# Side-chain swaps in a minibinder against a Paenibacillus C40 family peptidase

The starting design was a 64-residue minibinder, modelled with its strands and N-terminal loop lying against a C40 family peptidase from Paenibacillus. All structures and binding outcomes described here were computed, and none was measured.

Target sequence, possibly one domain of the protein: MNTRALISYAKRYVGIQYRYDNPPIRFDCSSFVRHVFAKQGIRLPRTVLNQATVGMETQTDSLRVADLLFFYVKDKHPTDDIPGHVGIYAGKRQMIHCIPTSNIFLTSIDKPHWRRTFLFARTIYDDS

Starting binder sequence: QRLRVDFMVQVEGMHILAPRPRGGRPVPVRVLLPSGEVVDLEARALDPAALQRIVAEVRRRLAQ

Backbone model:
């Protein structure tokens, strides 16, 4: 997996809606992640819950570029330990993530909301 | 209480969430059903055989 190419591709969506040269793309958080990884030939599941089951657990102090970051979303699941949101770690304590519909941001994971809701991270390994 | 999730897998449509077992002590296990319901139980291990026992126990509780 070429993490530089992955992040560079994902960043092309930040703040810009593709309107002219592509079919309409409607992303939620996990479909955006799946789309970005598919460009690197890596198939991920469609849902946040299933993406949370792939790869290897990693700790917040050991995050690597392209790690998946999982967060709870208030009132989405019965308890606050079930993943409801996912983003892609972009280095420098930032993530690229989509807030529905198709609003892609580069966001600091140290902001209070994201620190409070963070659950765990996953490192995705490219095996052929 | 929010569970520390070190382990998360899907078995037969159920998502099983738990901290990693340590020293043979039971750990809390949270099972998210396809319905959106949550079932809480304990387990001493999370190997494949233990996961099947967890699924079977959840099904027993739902049948009652």
């Amino acid at each position: 997996m070429n993490t530089r190419a992955l992040i560079s591709y994902a960043k092309r969506y930040v703040g810009i809606q593709y309107r002219y040269d592509n079919p309409p793309i409607r992303f939620d958080c996990s479909s955006f992640v799946r789309h970005v990884f598919a460009k690197q030939g890596i198939r991920l599941p469609r849902t946040v819950l299933n993406q949370a089951t792939v790869g290897m657990e990693t700790q917040t102090d050991s995050l690597r570029v392209a790690d998946l970051l999982f967060f709870y979303v208030k009132d989405k699941h019965p308890t606050d330990d079930i993943p409801g949101h996912v983003g892609i770690y972009a280095g420098k304590r930032q993530m690229i993530h989509c807030i529905p519909t198709s609003n892609i941001f580069l966001t600091s994971i140290d902001k209070p909301h994201w620190r409070r809701t963070f659950l765990f991270a996953r490192t995705i390994y490219d095996d052929s | 209480q929010r569970l520390r999730v070190d382990f998360m897998v899907q078995v037969e449509g159920m998502h099983i969430l738990a901290p990693r077992p340590r020293g043979g002590r039971p750990v809390p296990v949270r099972v998210l059903l396809p319905s959106g319901e949550v079932v809480d139980l304990e387990a001493r291990a999370l190997d494949p055989a233990a996961l099947q026992r967890i699924v079977a126990e959840v099904r027993r509780r739902l049948a009652q």

The binder's Met8, Leu17 and Leu32 covered a hydrophobic patch formed by target Leu49, Ala52, Ile82 and Pro83. Binder Arg2, Leu3 and Arg30 met the acidic target loop around Asp81, while binder Gln10 and His15 hydrogen-bonded to target Asn50. Each candidate carried swaps made in the current lead, the best binder up to that point.

## The strand face and the acidic loop

The first candidate had tryptophan in place of Gln10, the partner of target Asn50, and phenylalanine in place of Leu32, which lay against target Leu49 and Ile82. With these swaps, the binder ended up with far worse predicted binding. No reliable complex emerged. The larger rings may have crowded the interface, although neither was tested alone.

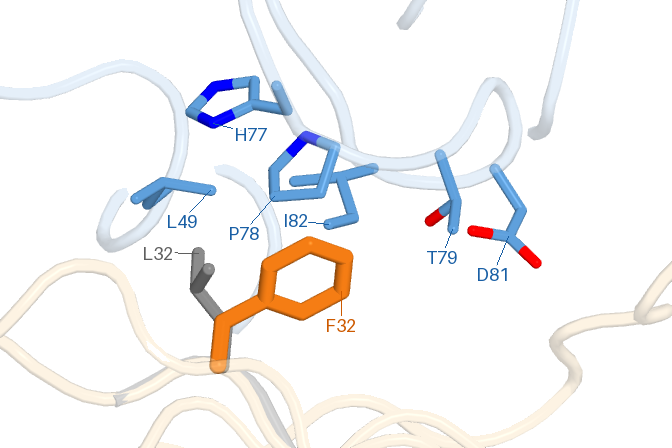
Phenylalanine in place of Leu32, overlaid on the earlier pose near target Leu49 and Ile82, with the old side chain gray, the new one orange and target residues blue. These views use one predicted model apiece and draw its polar contacts as dashes; the description keeps to bonds found in a majority of the models.

Glutamine in place of Arg2 was paired with proline in place of Val5. The arginine had touched target Tyr72, Asp80, Asp81 and Leu119 and hydrogen-bonded to the Arg116 backbone, and the valine had rested on target Phe120. Predicted engagement of the target waned sharply, leaving the binder's position uncertain. Either lost charge beside the aspartates or a backbone constrained by proline could have been responsible.

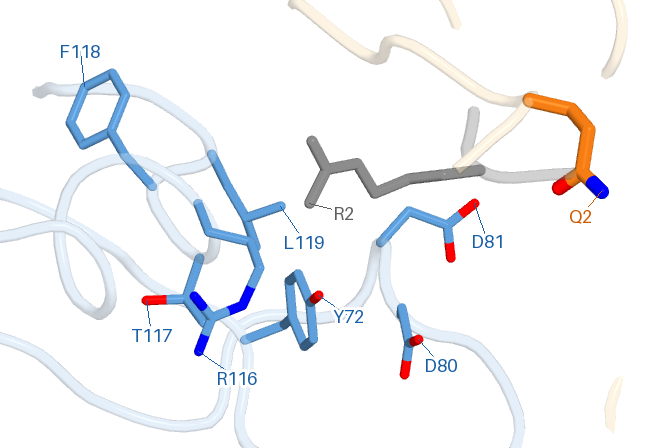
Glutamine in place of Arg2, overlaid on the earlier pose near target Tyr72, Asp80, Asp81 and Arg116.

Asparagine in place of Arg30 changed a residue that lay against target Thr79 and formed a salt bridge with target Asp81. Binding-wise, this variant was predicted to be severely impaired. It could not be placed with confidence, which suggested that the long, positive side chain had helped anchor the binder to the acidic loop.

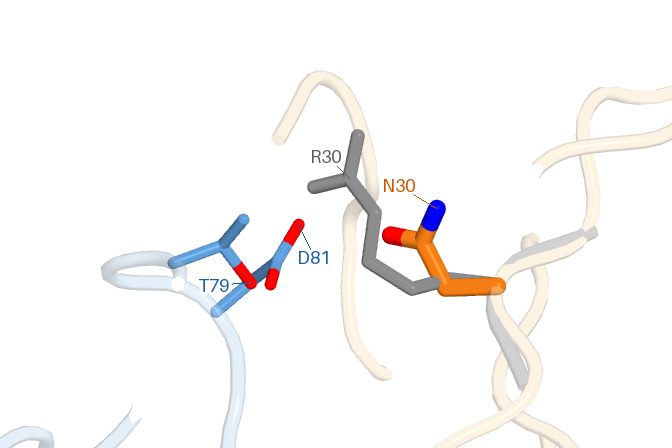
Asparagine in place of Arg30, overlaid on the earlier pose near target Thr79 and Asp81.

Another candidate combined leucine in place of Arg2, isoleucine in place of both Leu3 and His15, and glutamate in place of Arg30. The histidine had contacted target Leu49 and Asn50, and the others had all touched target Asp81. The binder came out far worse in computed binding, with no dependable pose. Repulsion between the glutamate and target Asp81 was plausible but could not be separated from the other changes.

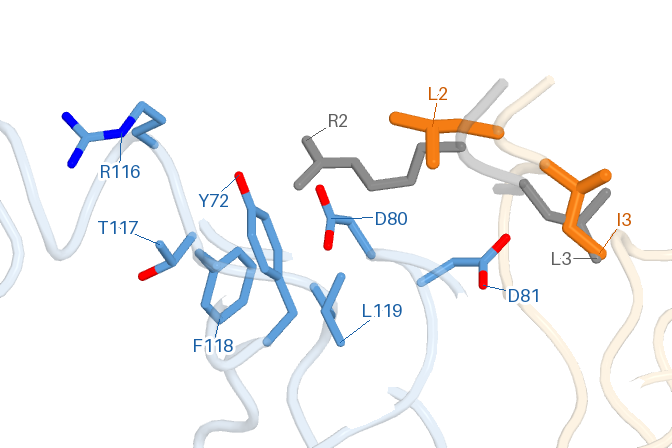
Leucine in place of Arg2 and isoleucine in place of Leu3, overlaid on the earlier pose near target Tyr72, Asp80 and Asp81.

Phenylalanine in place of Leu3 came with methionine in place of Gly36. The leucine had held target Asp81 through packing and a backbone hydrogen bond, whereas the glycine had only grazed target Pro78. Modelled engagement fell steeply, and no settled arrangement was found. One or both sites may have lacked room for a larger residue.

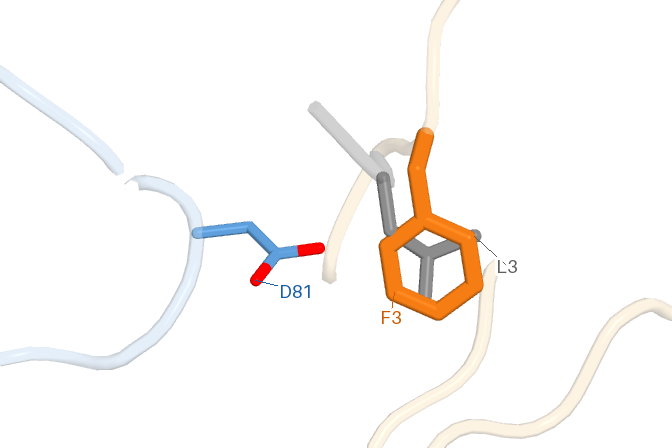
Phenylalanine in place of Leu3, beside target Asp81.

## The hydrophobic patch and its rim

Phenylalanine in place of Met8 altered a side chain seated on target Leu49, Ala52 and Pro83. Predicted binding was improved, and this candidate became the current lead. The ring kept those contacts and added target Thr53 and Phe120, while the residue's backbone hydrogen-bonded to target Arg122. Elsewhere, binder Val5 and Leu17 gained contact with target Asp81, and binder Arg2 lost target Leu119. A broad, rigid ring probably filled the patch better than flexible methionine.

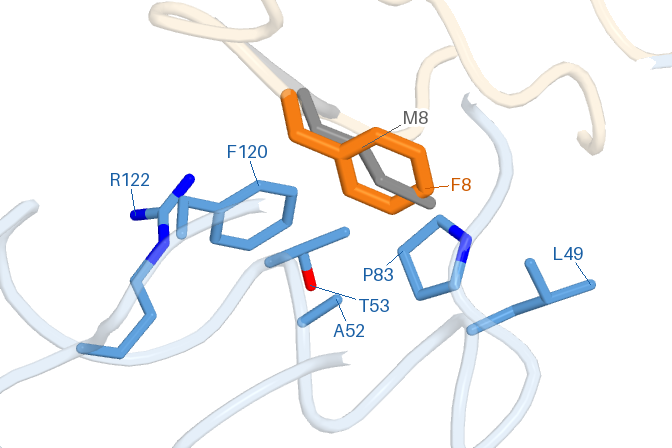
Phenylalanine in place of Met8, among target Leu49, Ala52, Thr53, Pro83, Phe120 and Arg122.

The next candidate carried tyrosine in place of Gln1, phenylalanine in place of Leu3, arginine in place of Leu17 and alanine in place of Gly36. Both leucines had contacted target Asp81, with Leu17 also covering target Ile82; the glutamine and glycine had merely brushed target Asp81 and Pro78, respectively. The binder ended up binding far worse in the prediction and had no well-defined position. A charge against the hydrophobic patch, or the ring at binder position 3, might have contributed.

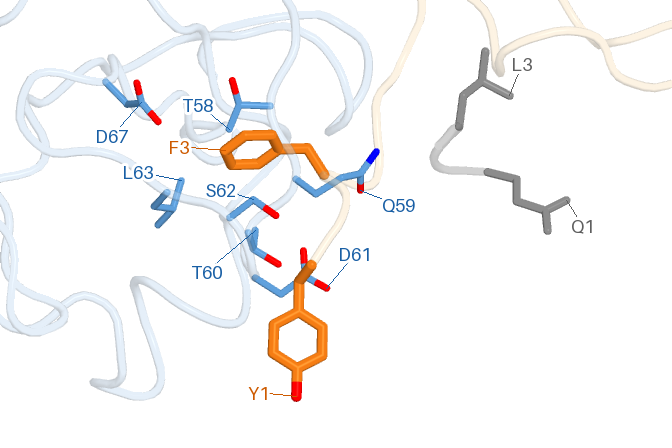
Phenylalanine in place of Leu3 and tyrosine in place of Gln1, overlaid on the earlier pose, with target Thr58 through Leu63 and Asp67.

Arginine was introduced in place of both Val9, which skimmed target Thr53, and Gln10, which hydrogen-bonded to target Asn50. Predicted engagement intensified, and both swaps were carried forward. Binder Arg9 sat near the like-charged target Arg122, and binder Arg10 made only glancing contact with target Asn50 and Thr53. These contacts did not explain the gain.

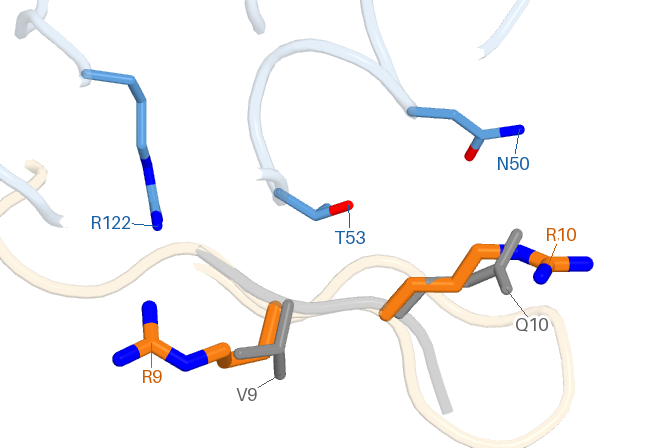
Arginine in place of both Val9 and Gln10, near target Asn50, Thr53 and Arg122.

## The binder's helix, N-terminal loop and adjoining strands

Alanine in place of Leu62 shortened a helix residue that had no consistent contact with the target. Binding-wise, the variant was predicted to be essentially unchanged, and the swap was not kept. The alanine likewise made no steady contact, which probably accounted for the result, although binder Asp6 no longer lay close to target Glu57.

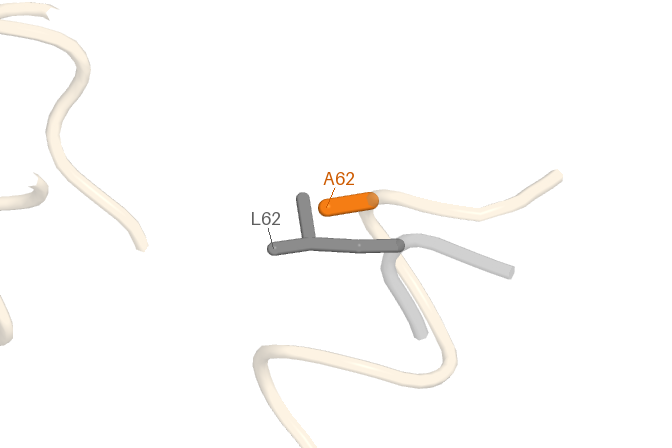
Alanine in place of Leu62, with no target residue near enough to be drawn.

Phenylalanine in place of Arg2 was combined with aspartate in place of Phe8. In the current lead, the arginine touched target Tyr72, Asp80 and Asp81 and hydrogen-bonded to the target backbone at Arg116 and Phe118, while binder Phe8 filled the hydrophobic patch. This pair left the binder with far worse computed binding and no trustworthy pose. Burying a carboxylate among nonpolar residues was probably costly, and losing the arginine may have added to the cost.

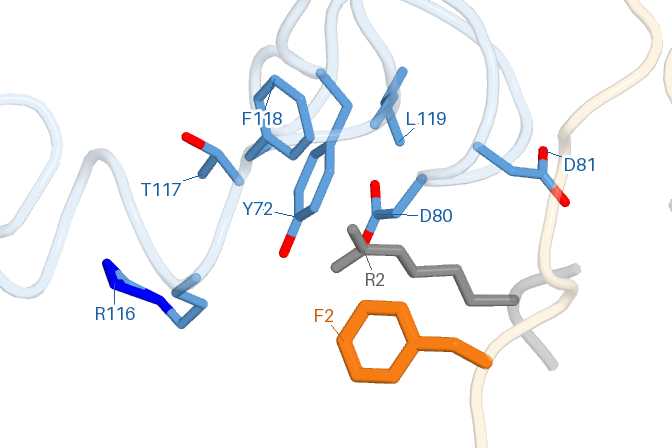
Phenylalanine in place of Arg2, overlaid on the earlier pose near target Tyr72, Asp80, Asp81 and Phe118.

Glutamate in place of Arg2 reversed the charge beside target Asp80 and Asp81, and leucine in place of Arg10 changed a residue lightly touching target Asn50 and Thr53. Modelled engagement waned greatly, and the complex was poorly defined. Repulsion from the acidic loop was a likely cause, though the leucine's share remained unknown.

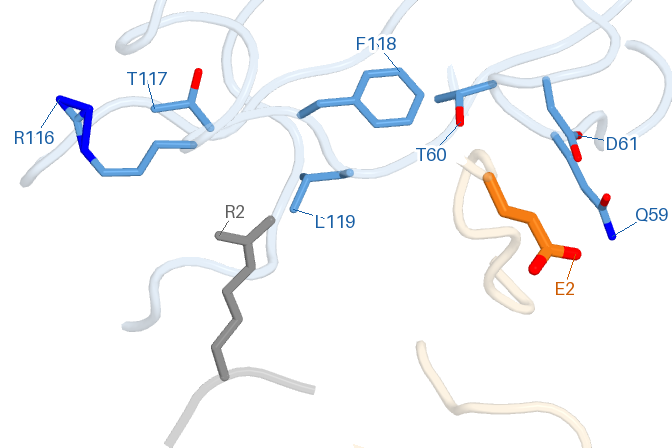
Glutamate in place of Arg2, overlaid on the earlier pose, with target Gln59 through Asp61 and Arg116 through Leu119.

Tyrosine in place of Leu3, a partner of target Asp81, accompanied glutamine in place of His15, a partner of target Leu49 and Asn50. Predicted binding was heavily impaired, and no new contacts could be assigned. The binder's loop may have accommodated a ring poorly, or glutamine may have packed less well than the flat histidine.

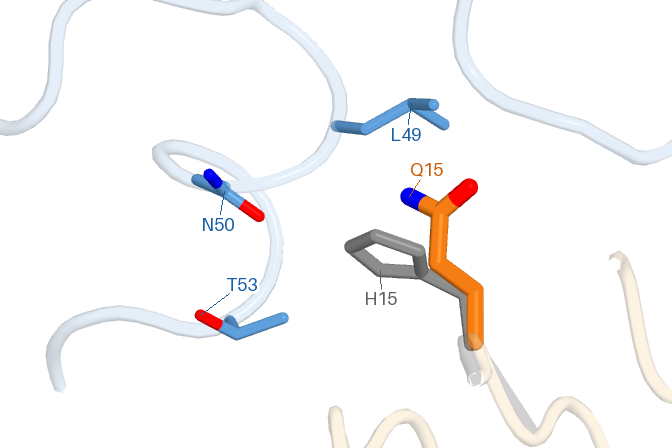
Glutamine in place of His15, overlaid on the earlier pose near target Leu49, Asn50 and Thr53.

## Around target Glu57 and Asn50

Isoleucine in place of Phe7 changed a first-strand residue with no lasting target contact. The binder ended up with better predicted binding, and this candidate became the current lead. The isoleucine just reached target Glu57, which gained a salt bridge with binder Arg9 and was no longer close to the like-charged binder Asp6. Binder Arg30 lost its packing against target Asp81. The β-branched residue may have helped indirectly by adjusting the strand and its charge pairing.

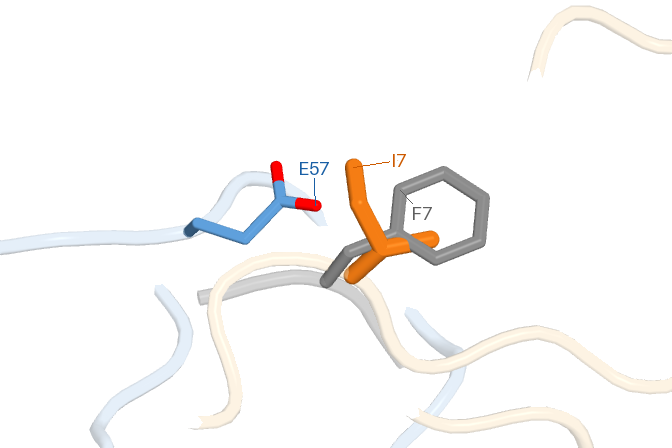
Isoleucine in place of Phe7, beside target Glu57.

Tyrosine in place of His15 came with aspartate in place of Glu12, valine in place of Pro26 and glutamate in place of Ala56. Only the histidine had steadily contacted the target, at Leu49 and Asn50. Computed engagement intensified, and all four swaps were retained. The tyrosine kept a hydrogen bond to target Asn50 and lay across target Leu49, Asn50 and Thr53, while binder Arg30 regained its packing against target Asp81. The other new residues made no steady contact, so the larger ring was the likeliest contributor, although no candidate isolated it.

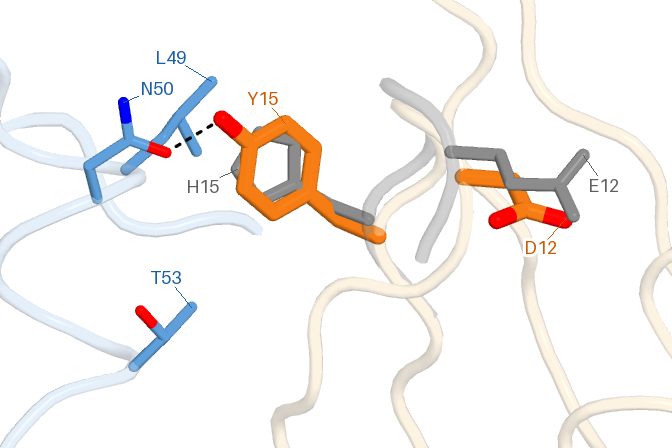
Tyrosine in place of His15 and aspartate in place of Glu12, with target Leu49, Asn50 and Thr53.

## The flanks of the acidic loop

Serine in place of Val5 put a small polar residue where valine had contacted target Asp81 and Phe120. Binding-wise, the variant was predicted to be impaired, and the current lead stood. The serine hydrogen-bonded to the backbone of target Asp81 and still touched target Phe120, but binder Leu17 lost target Ile82. The new bond apparently did not repay the reduced nonpolar packing.

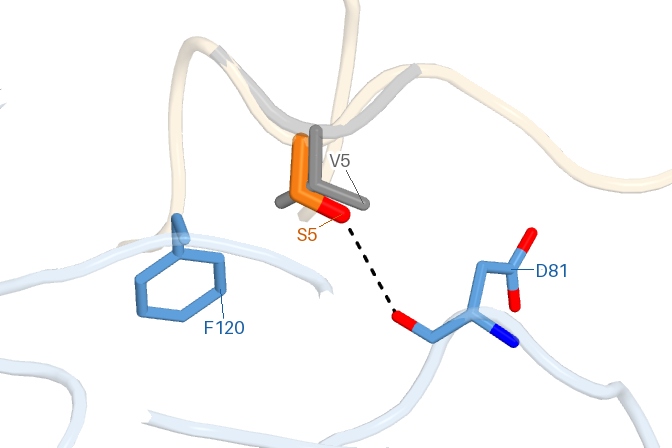
Serine in place of Val5, near target Asp81 and Phe120.

A further candidate had arginine in place of Asp6, asparagine in place of both Arg10 and Val38, and lysine in place of Arg30. Binder Asp6 had grazed target Glu57, and binder Arg10 had grazed target Asn50 and Thr53. The valine had rested on target Pro78, and binder Arg30 had held target Thr79 and Asp81. The binder ended up far worse in predicted binding, without a reliable pose. Lysine may have been a poor substitute for arginine despite its charge, but any of the swaps could have contributed.

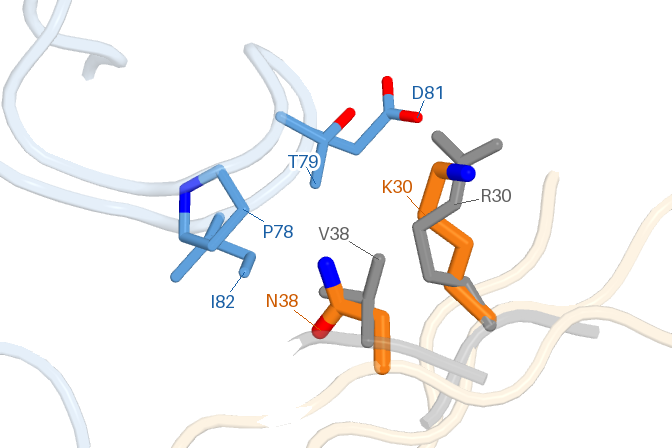
Lysine in place of Arg30 and asparagine in place of Val38, near target Pro78, Thr79, Asp81 and Ile82.

## The interface as a whole

The best design overall carried Ile7, Phe8, Arg9, Arg10, Asp12, Tyr15, Val26 and Glu56. It was predicted to bind far better than the starting design, with a confidently modelled interface.

Final binder sequence: QRLRVDIFRRVDGMYILAPRPRGGRVVPVRVLLPSGEVVDLEARALDPAALQRIVEEVRRRLAQ

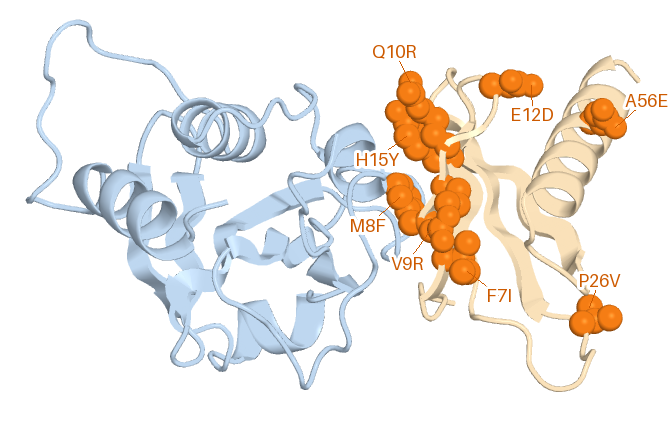
The whole final complex, with the target pale blue, the binder pale orange and side chains that differ from the start as orange spheres.

The predictions favored a binder with nonpolar residues over the target's Leu49 patch and arginines at its acidic loop. Phenylalanine at binder position 8 and arginine at 30 were each supported by a single swap, as were valine over serine at 5 and isoleucine over phenylalanine at 7. Support for arginine at 2, leucine at 3 and tyrosine at 15 came only from combined swaps. Binder Leu17, Leu32 and Val38 completed the nonpolar surface. Arginines at 9 and 10 were favored as a pair for unclear reasons, and the salt bridge to target Glu57 was not among the final design's steady contacts.

The predictions disfavored candidates that removed binder Arg2 or Arg30, put a charge at position 8 or 17, or placed an aromatic ring at 3 or 32, although most of those changes were tested only alongside others.